# Side-chain edits in a minibinder against a Burkholderiales ATP-binding protein

Target, an ATP-binding protein from Burkholderiales (possibly a single domain): MKILAAALMSAALLAGCAGHNPFSHQKSDTTADAKMRDMPTRAADGRLIGPNGNTLYVFGKDSNGMSACVDQCATNWPPLAVAPNAKPMGDYTIITRSDGTRQWAYKGQPLYYFVRDAKPGDMAGEGLMGGTWKTVRP

Starting design, an 83-residue minibinder: MNYTLEEAKQILEEAKALFEEFKAKNGGLLTQAELDELDSRLKIVLDYTYSQDPNDPAIRKLQNQMEAIYLKVYDVILESKAQ

The predicted pose of the binder on its target:
Amino acid sequence: MKILAAALMSAALLAGCAGHNPFSHQKSDTTADAKMRDMPTRAADGRLIGPNGNTLYVFGKDSNGMSACVDQCATNWPPLAVAPNAKPMGDYTIITRSDGTRQWAYKGQPLYYFVRDAKPGDMAGEGLMGGTWKTVRP
Amino acid sequence: MNYTLEEAKQILEEAKALFEEFKAKNGGLLTQAELDELDSRLKIVLDYTYSQDPNDPAIRKLQNQMEAIYLKVYDVILESKAQ
Repeated sequence: MKILAAALMSAALLAGCAGHNPFSHQKSDTTADAKMRDMPTRAADGRLIGPNGNTLYVFGKDSNGMSACVDQCATNWPPLAVAPNAKPMGDYTIITRSDGTRQWAYKGQPLYYFVRDAKPGDMAGEGLMGGTWKTVRP
Repeated sequence: MNYTLEEAKQILEEAKALFEEFKAKNGGLLTQAELDELDSRLKIVLDYTYSQDPNDPAIRKLQNQMEAIYLKVYDVILESKAQ
């Protein structure tokens, strides 16, 4: 009872507690946490951010479901990587890049970081190349 | 308006020369107006190259050169903000 109340509040810290149930704290916390960790979220201002907290962008030269940003472009604008066990969810889909790696897309638009955003809250890539690079506000 | 590959290359070389000229005027920094001018020129190169065959090696080379220069331009702006 005391352990259960304290463990529930502390075990909500994403660590699975011992115990066997379909959402067992031992098993669900490894799989569910991995999926949630690699998904984009929203900053306080509504801007889409990646799991590391950095701003996400879309590229105006991309096609729906297809990335045209390769080579030096992808060095400057790193694709948002997809964890090995991730699955599409809602408006988030997974595309295959020309080099065989996988990238998250939002409503069909591939998602990228900008290599010069140093910390969460930076959005230095917004409007670059005549507005071709834009943040995303769902 | 259609650009040729040689015109796009020239636009890129002009953008590079303006970048060095603007830095020289400003002690290594750029104003926002100078960034906007460089950005508009680099966008012409971007629009041209993404309208061409992405498997053409000359197009890929020009795209990569444009991306590398753009990042250098932006590094100067980051330095300006840090001062």

The site was built mostly from target loops, with Q72, C73 and N76 in helical structure and F59 and W133 on strands. The binder's second helix lay against target F59, K61, A68, M129 and G130. Its third helix ran from target V70 and D71, past Q72 and N76, to F114, R116 and L128, also meeting M129.

Every effect was worked out by comparing predicted interfaces, so structures and outcomes alike were computed, not measured. Each variant was made from the working design, the best up to that point, and judged against it.

## 1. Y50M

Binder Y50, on helix 2, rested against target F59, K61 and A68. With methionine there, predicted binding worsened sharply. The variant could not be placed reliably on the target, which suggested that a flexible chain was a poor substitute for the broad phenol ring.

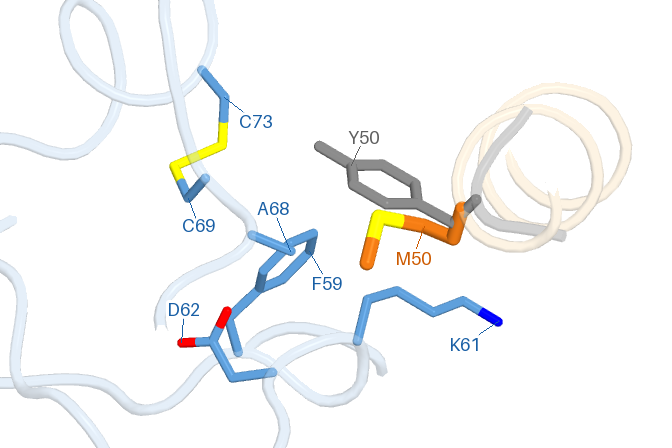
Y50M laid onto the earlier pose, with the old side chain gray, the new one orange, and target residues including F59, K61 and A68 blue. In every panel, a dashed line is a polar contact in that particular model; a bond that most other predictions lack is treated as absent in the text.

## 2. K43Y

Binder K43, also on helix 2, leaned on target M129 and G130, near the like charge of K61. Modelling K43Y suggested essentially unchanged binding. The tyrosine only grazed target K61, M129, G130 and T132, so any relief from repulsion may have been offset by looser packing.

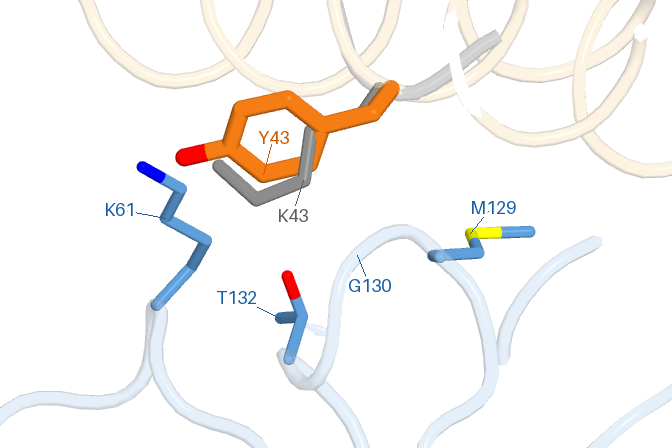
K43Y beside target K61, M129, G130 and T132.

## 3. Y50M and E67N

Binder Y50 touched target F59, K61 and A68, while E67 on helix 3 lay against target Q72 and C73 and hydrogen-bonded to N76. With both replaced, recognition was predicted to deteriorate severely. No dependable pose emerged. Y50M had done as much alone, so the asparagine's effect could not be read.

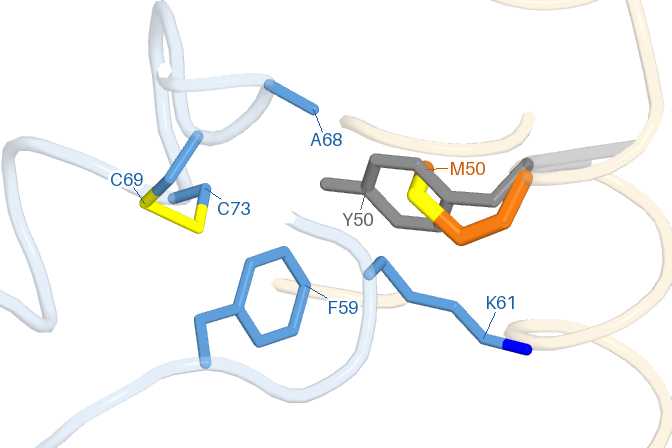
Y50M superimposed on the earlier pose, near target F59, K61 and A68.

## 4. Y50W and Y74M

Binder Y50 sat by target F59, K61 and A68, and Y74 on helix 3 covered target F114, R116, A124 and L128. The modelled variant bound far less tightly than the working design, and its placement was uncertain. Tryptophan may have been too bulky, or methionine too slender to replace a ring; the pairing left both possibilities open.

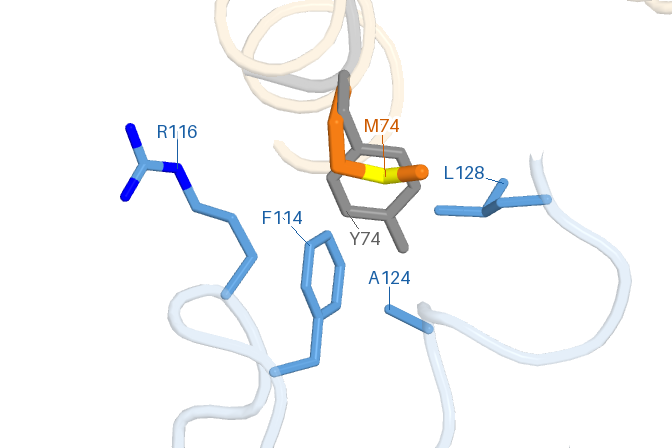
Y74M among target F114, R116, A124 and L128.

## 5. K43R

Arginine preserved the charge of binder K43, which touched target M129 and G130 near K61. Predicted binding held steady. R43 hydrogen-bonded to the backbone of M129 and G130, but the like charges remained close. Binder Y74 took over from Y70 in bonding to the target M129 backbone, and binder M66 and Y70 lost packing against M129 and L128, respectively. The gains and losses plausibly cancelled.

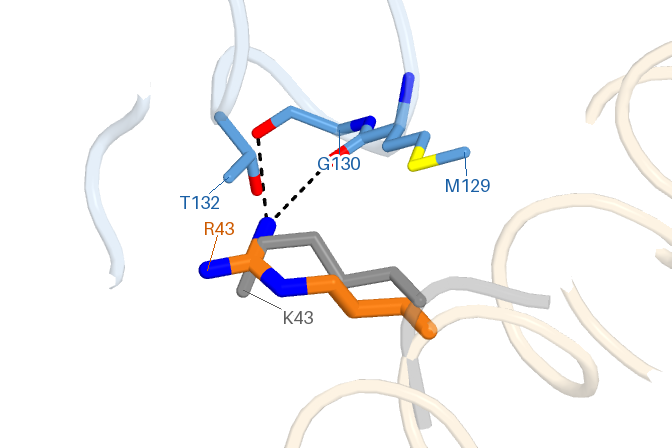
K43R next to target M129, G130 and T132.

## 6. N64H and E67Q

Binder N64, on helix 3, touched target Q72 and hydrogen-bonded to its backbone; binder E67 met target Q72, C73 and N76. The calculation pointed to poorer binding for this pair. H64 kept the packing without the hydrogen bond, while Q67 reached target M129 but lost the side-chain bond to N76. Binder M66 and Y70 also gave up contacts with target L128 and M129. The missing hydrogen bonds may have contributed, though neither edit was isolated.

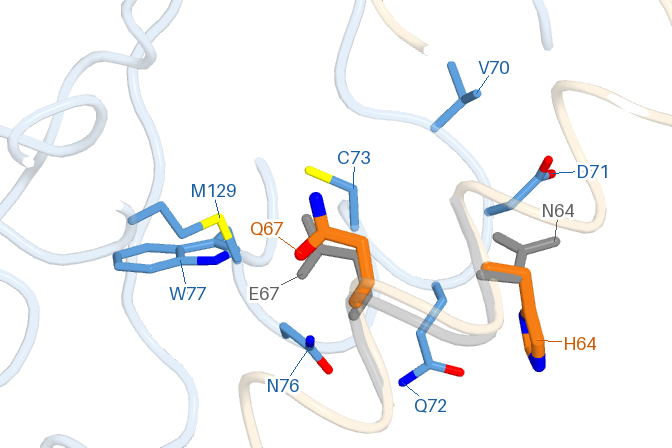
N64H and E67Q around target Q72, C73, N76 and M129.

## 7. K43Q and Y70H

Binder K43 lay on target M129 and G130, while Y70 on helix 3 touched target L128 and M129 and bonded to the latter's backbone. With these edits, recognition was expected to continue much as before. The pose shifted, Q43 hydrogen-bonded to the backbone of M129 and G130, and H70 kept only the packing against M129. A gain at one position may have balanced a loss at the other.

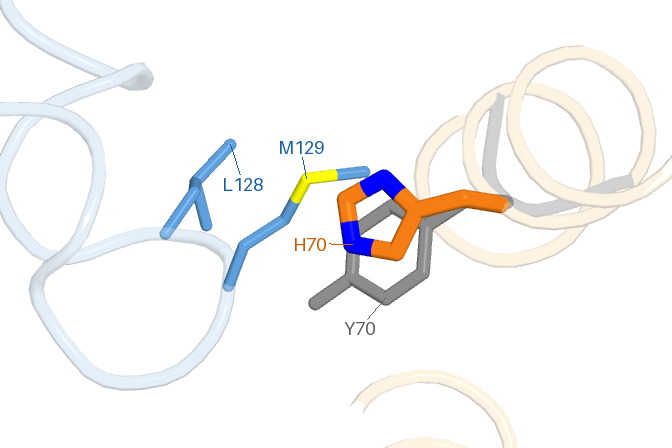
Y70H by target L128 and M129, with the old binder laid onto the new pose.

## 8. E67R

This edit reversed the charge of binder E67, which rested on target Q72 and C73 and bonded to N76. The computed complex was much weaker than the working design's. There was no trustworthy pose to inspect, but a long, positive side chain was probably hard to accommodate against this part of the target.

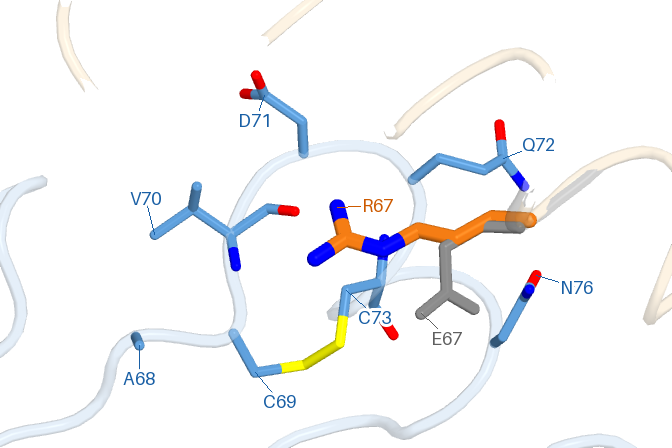
E67R overlaid on the earlier pose, near target D71, Q72, C73 and N76.

## 9. E67F

The same binder glutamate, beside target Q72, C73 and N76, became phenylalanine. Predicted binding improved, and E67F was carried forward as the first change to the working design. F67 lost the side-chain bond to N76 but kept the one from its own backbone, still touched Q72 and C73, and reached target M129. Binder Y50 also gained a hydrogen bond to the target A68 backbone. Q67 had touched the same residues, so the benefit likely lay in how a large nonpolar ring filled the space.

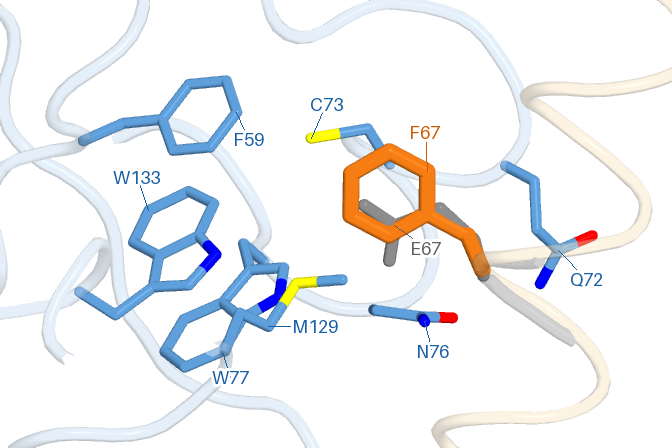
E67F amid target Q72, C73, N76, W77 and M129.

## 10. K43I and Y74F

Binder K43 touched target M129 and G130. Binder Y74 covered target F114, R116, A124 and L128, now with a hydrogen bond to the A124 backbone. Modelling suggested better binding, and both edits joined the working design. Each new residue kept its predecessor's packing, although the A124 bond disappeared, as did binder D39's bonds to target M129 and G130 and binder L46's contact with F59. Less polar side chains may have been cheaper to bury, but the credit could not be divided.

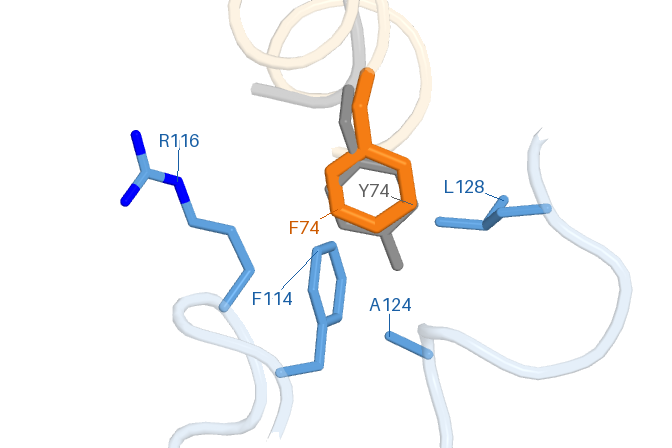
Y74F against target F114, R116, A124 and L128.

## 11. L71F and F74S

Binder L71, on helix 3, nestled among target N76, F114, V115 and R116, and binder F74 lay over F114, R116, A124 and L128. With both changed, recognition was predicted to deteriorate. F71 lost F114, and S74 retained packing with F114 alone. New hydrogen bonds to R116, from the serine and the F71 backbone, apparently did not repay the lost nonpolar contact.

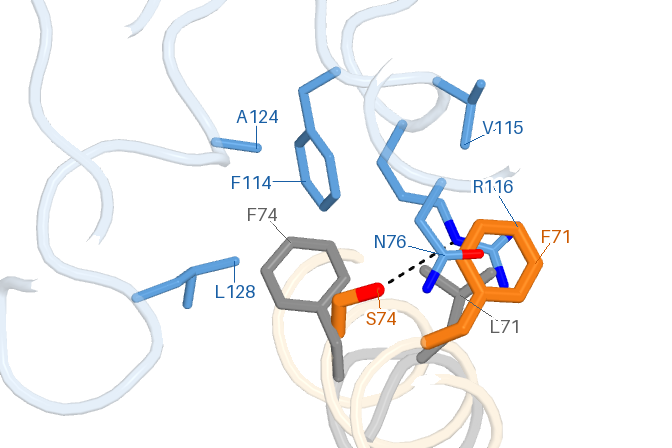
L71F and F74S near target N76, F114, R116 and L128.

## 12. N64L

Leucine replaced binder N64, which touched target Q72 and bonded to its backbone. The modelled variant bound far more weakly than the working design and had no well-defined placement. Leucine is close to asparagine in size, but its side chain cannot hydrogen-bond. Together with the N64H variant, this suggested that the bond to Q72 mattered.

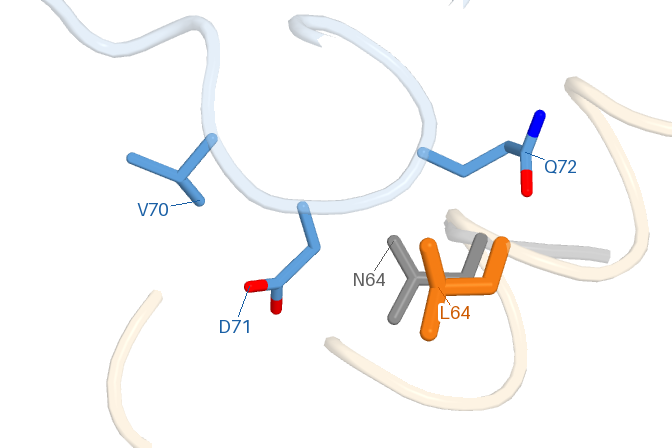
N64L laid onto the earlier pose beside target V70, D71 and Q72.

## 13. L35F

Binder L35, on helix 2, had no consistent contact with the target. Predicted binding improved with phenylalanine, and L35F entered the working design. F35 made no lasting contact either, so the interface did not explain the gain. An effect on the binder's own packing was conceivable.

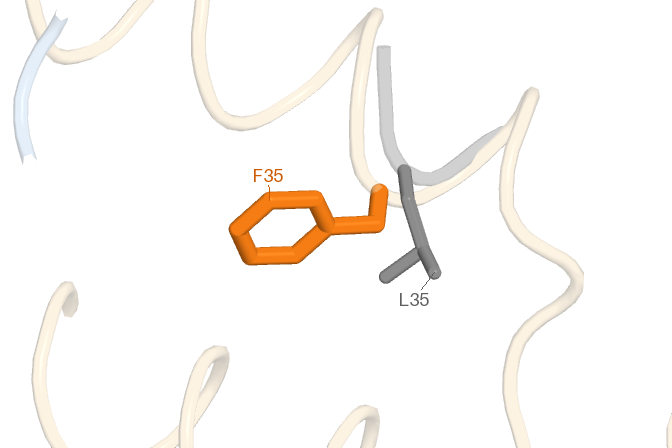
L35F, with no target residue near enough to be drawn.

## 14. L71K

This edit put a charge in place of binder L71, amid target N76, F114, V115 and R116. The calculation indicated poorer binding. K71 touched only N76. Binder F74 traded target R116 for M129, L78 picked up R116, and M66 and Y70 each lost an interaction with M129. Lysine probably suited neither the nonpolar patch nor the neighbouring arginine.

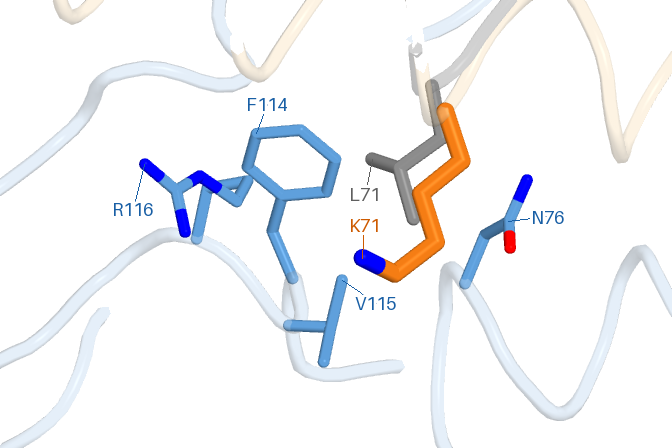
L71K facing target N76, F114, V115 and R116.

## 15. D47E

Binder D47, on helix 2, formed a salt bridge with target K61. With the longer acid, recognition was expected to remain about the same. E47 made the same bridge, the flexible lysine presumably absorbing the extra length, and the working design kept D47.

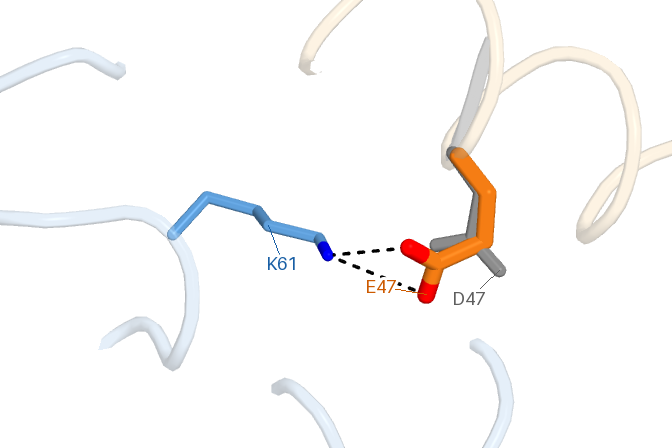
D47E opposite target K61.

## 16. R60M

Binder R60, on helix 3, leaned on target V70 and formed a salt bridge with D71. The methionine variant was computed to bind about as tightly as the working design. M60 merely brushed D71, so the bridge seemed to have been worth little, as is common for charge pairs that compete with water.

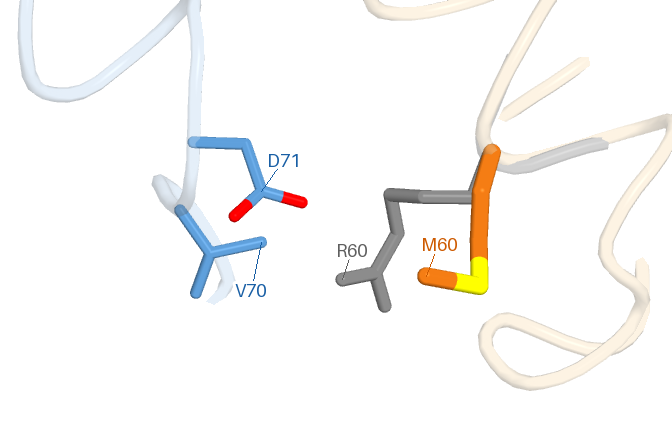
R60M alongside target V70 and D71.

## 17. R60N and F74Y

Binder R60 engaged target V70 and D71, and binder F74 now touched target F114, R116 and L128. Predicted binding stayed level with both edits. N60 hydrogen-bonded to D71, and Y74 packed as the phenylalanine had. The hydroxyl therefore looked unimportant, hinting that K43I had driven the gain in variant 10, although the accompanying R60N left that uncertain.

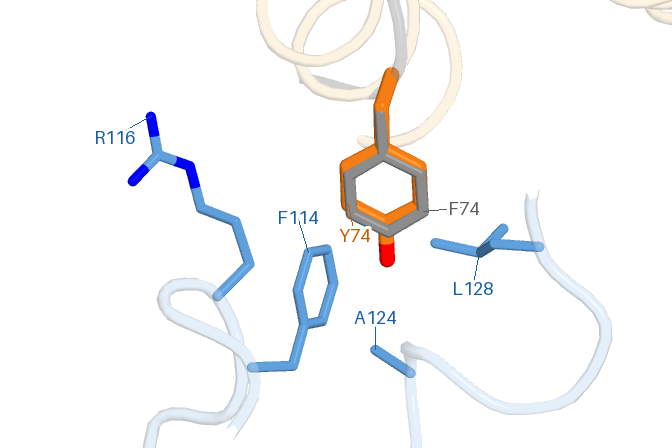
F74Y with target F114, R116, A124 and L128.

## 18. Y50F and L71F

Binder Y50 touched target F59, K61 and A68 and bonded to the A68 backbone; binder L71 met target N76, F114, V115 and R116. Modelling this pair suggested much poorer binding. F50 kept the packing but lost the bond, while F71 left V115 and reached target W77 and M129. Binder N64 gained contact with target D71, but M66 lost M129 and F67 lost its backbone bond to N76. The missing hydroxyl, crowding by the new ring, or both could have been responsible.

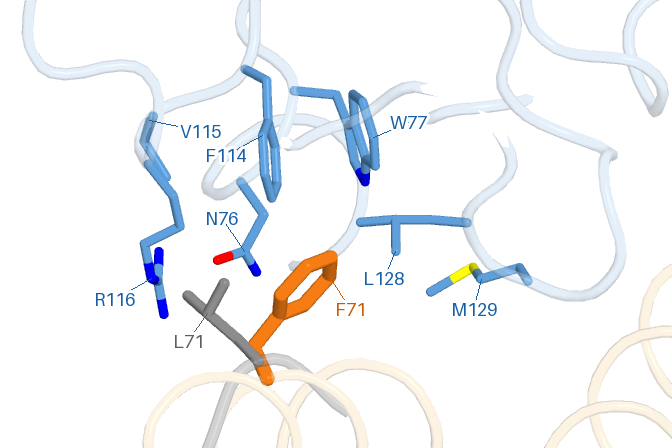
L71F surrounded by target N76, W77, F114, R116 and M129.

## 19. Y70W and L71F

Binder Y70 lay on target M129 and bonded to its backbone, and binder L71 sat among target N76, F114, V115 and R116. With both enlarged, recognition was predicted to decline. W70 added target L128 but lost the hydrogen bond, while F71 kept the leucine's partners. Binder L78 gained target R116, and R60 lost V70. Every variant containing L71F had fared worse, which cast suspicion on that ring, though it was never tested alone.

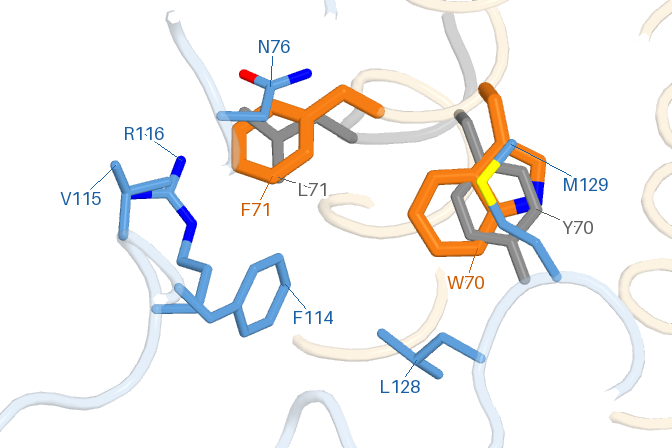
Y70W and L71F by target N76, F114, R116, L128 and M129.

## The final design and what the target favored

The best design overall: MNYTLEEAKQILEEAKALFEEFKAKNGGLLTQAEFDELDSRLIIVLDYTYSQDPNDPAIRKLQNQMFAIYLKVFDVILESKAQ

It carried L35F, K43I, E67F and Y74F. Its interface was modelled with confidence, and its predicted binding was far better than that of the start.

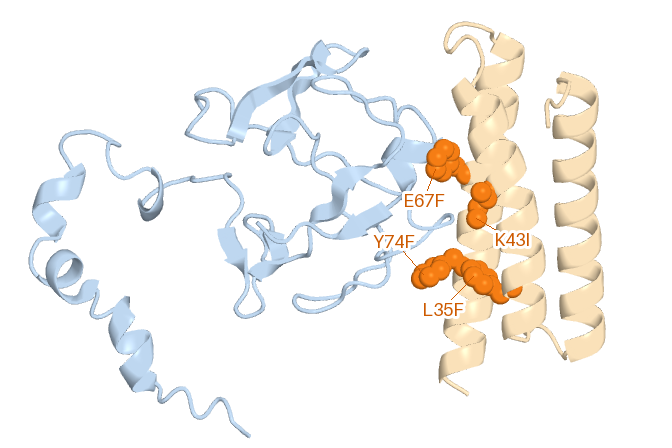
The whole final complex, with the target pale blue, the binder pale orange, and the side chains changed by L35F, K43I, E67F and Y74F as orange spheres.

The predictions favored nonpolar packing around target M129, supplied by binder I43, L46, M66, F67 and Y70. Phenylalanine at 67 was the clearest single gain at the interface. Position 43 tolerated varied chemistry, with isoleucine in the best combination. Against target F114, V115, R116 and L128, they favored leucine at binder position 71 and a ring at 74, either phenylalanine or tyrosine. Phenylalanine at 35 helped for reasons the contacts did not reveal.

Among polar contacts, the predictions favored keeping binder Y50 and N64, which bonded to the target backbone at A68 and Q72. Either acid served at binder position 47 opposite target K61, and R60 was replaceable. The salt bridge from binder D75 to target R116 persisted but was never tested.

They argued against methionine at binder position 50, leucine at 64, and a positive charge at 67 or 71. Phenylalanine at 71 and loss of the ring at 74 also looked unfavorable, with less certainty because those edits always came with another.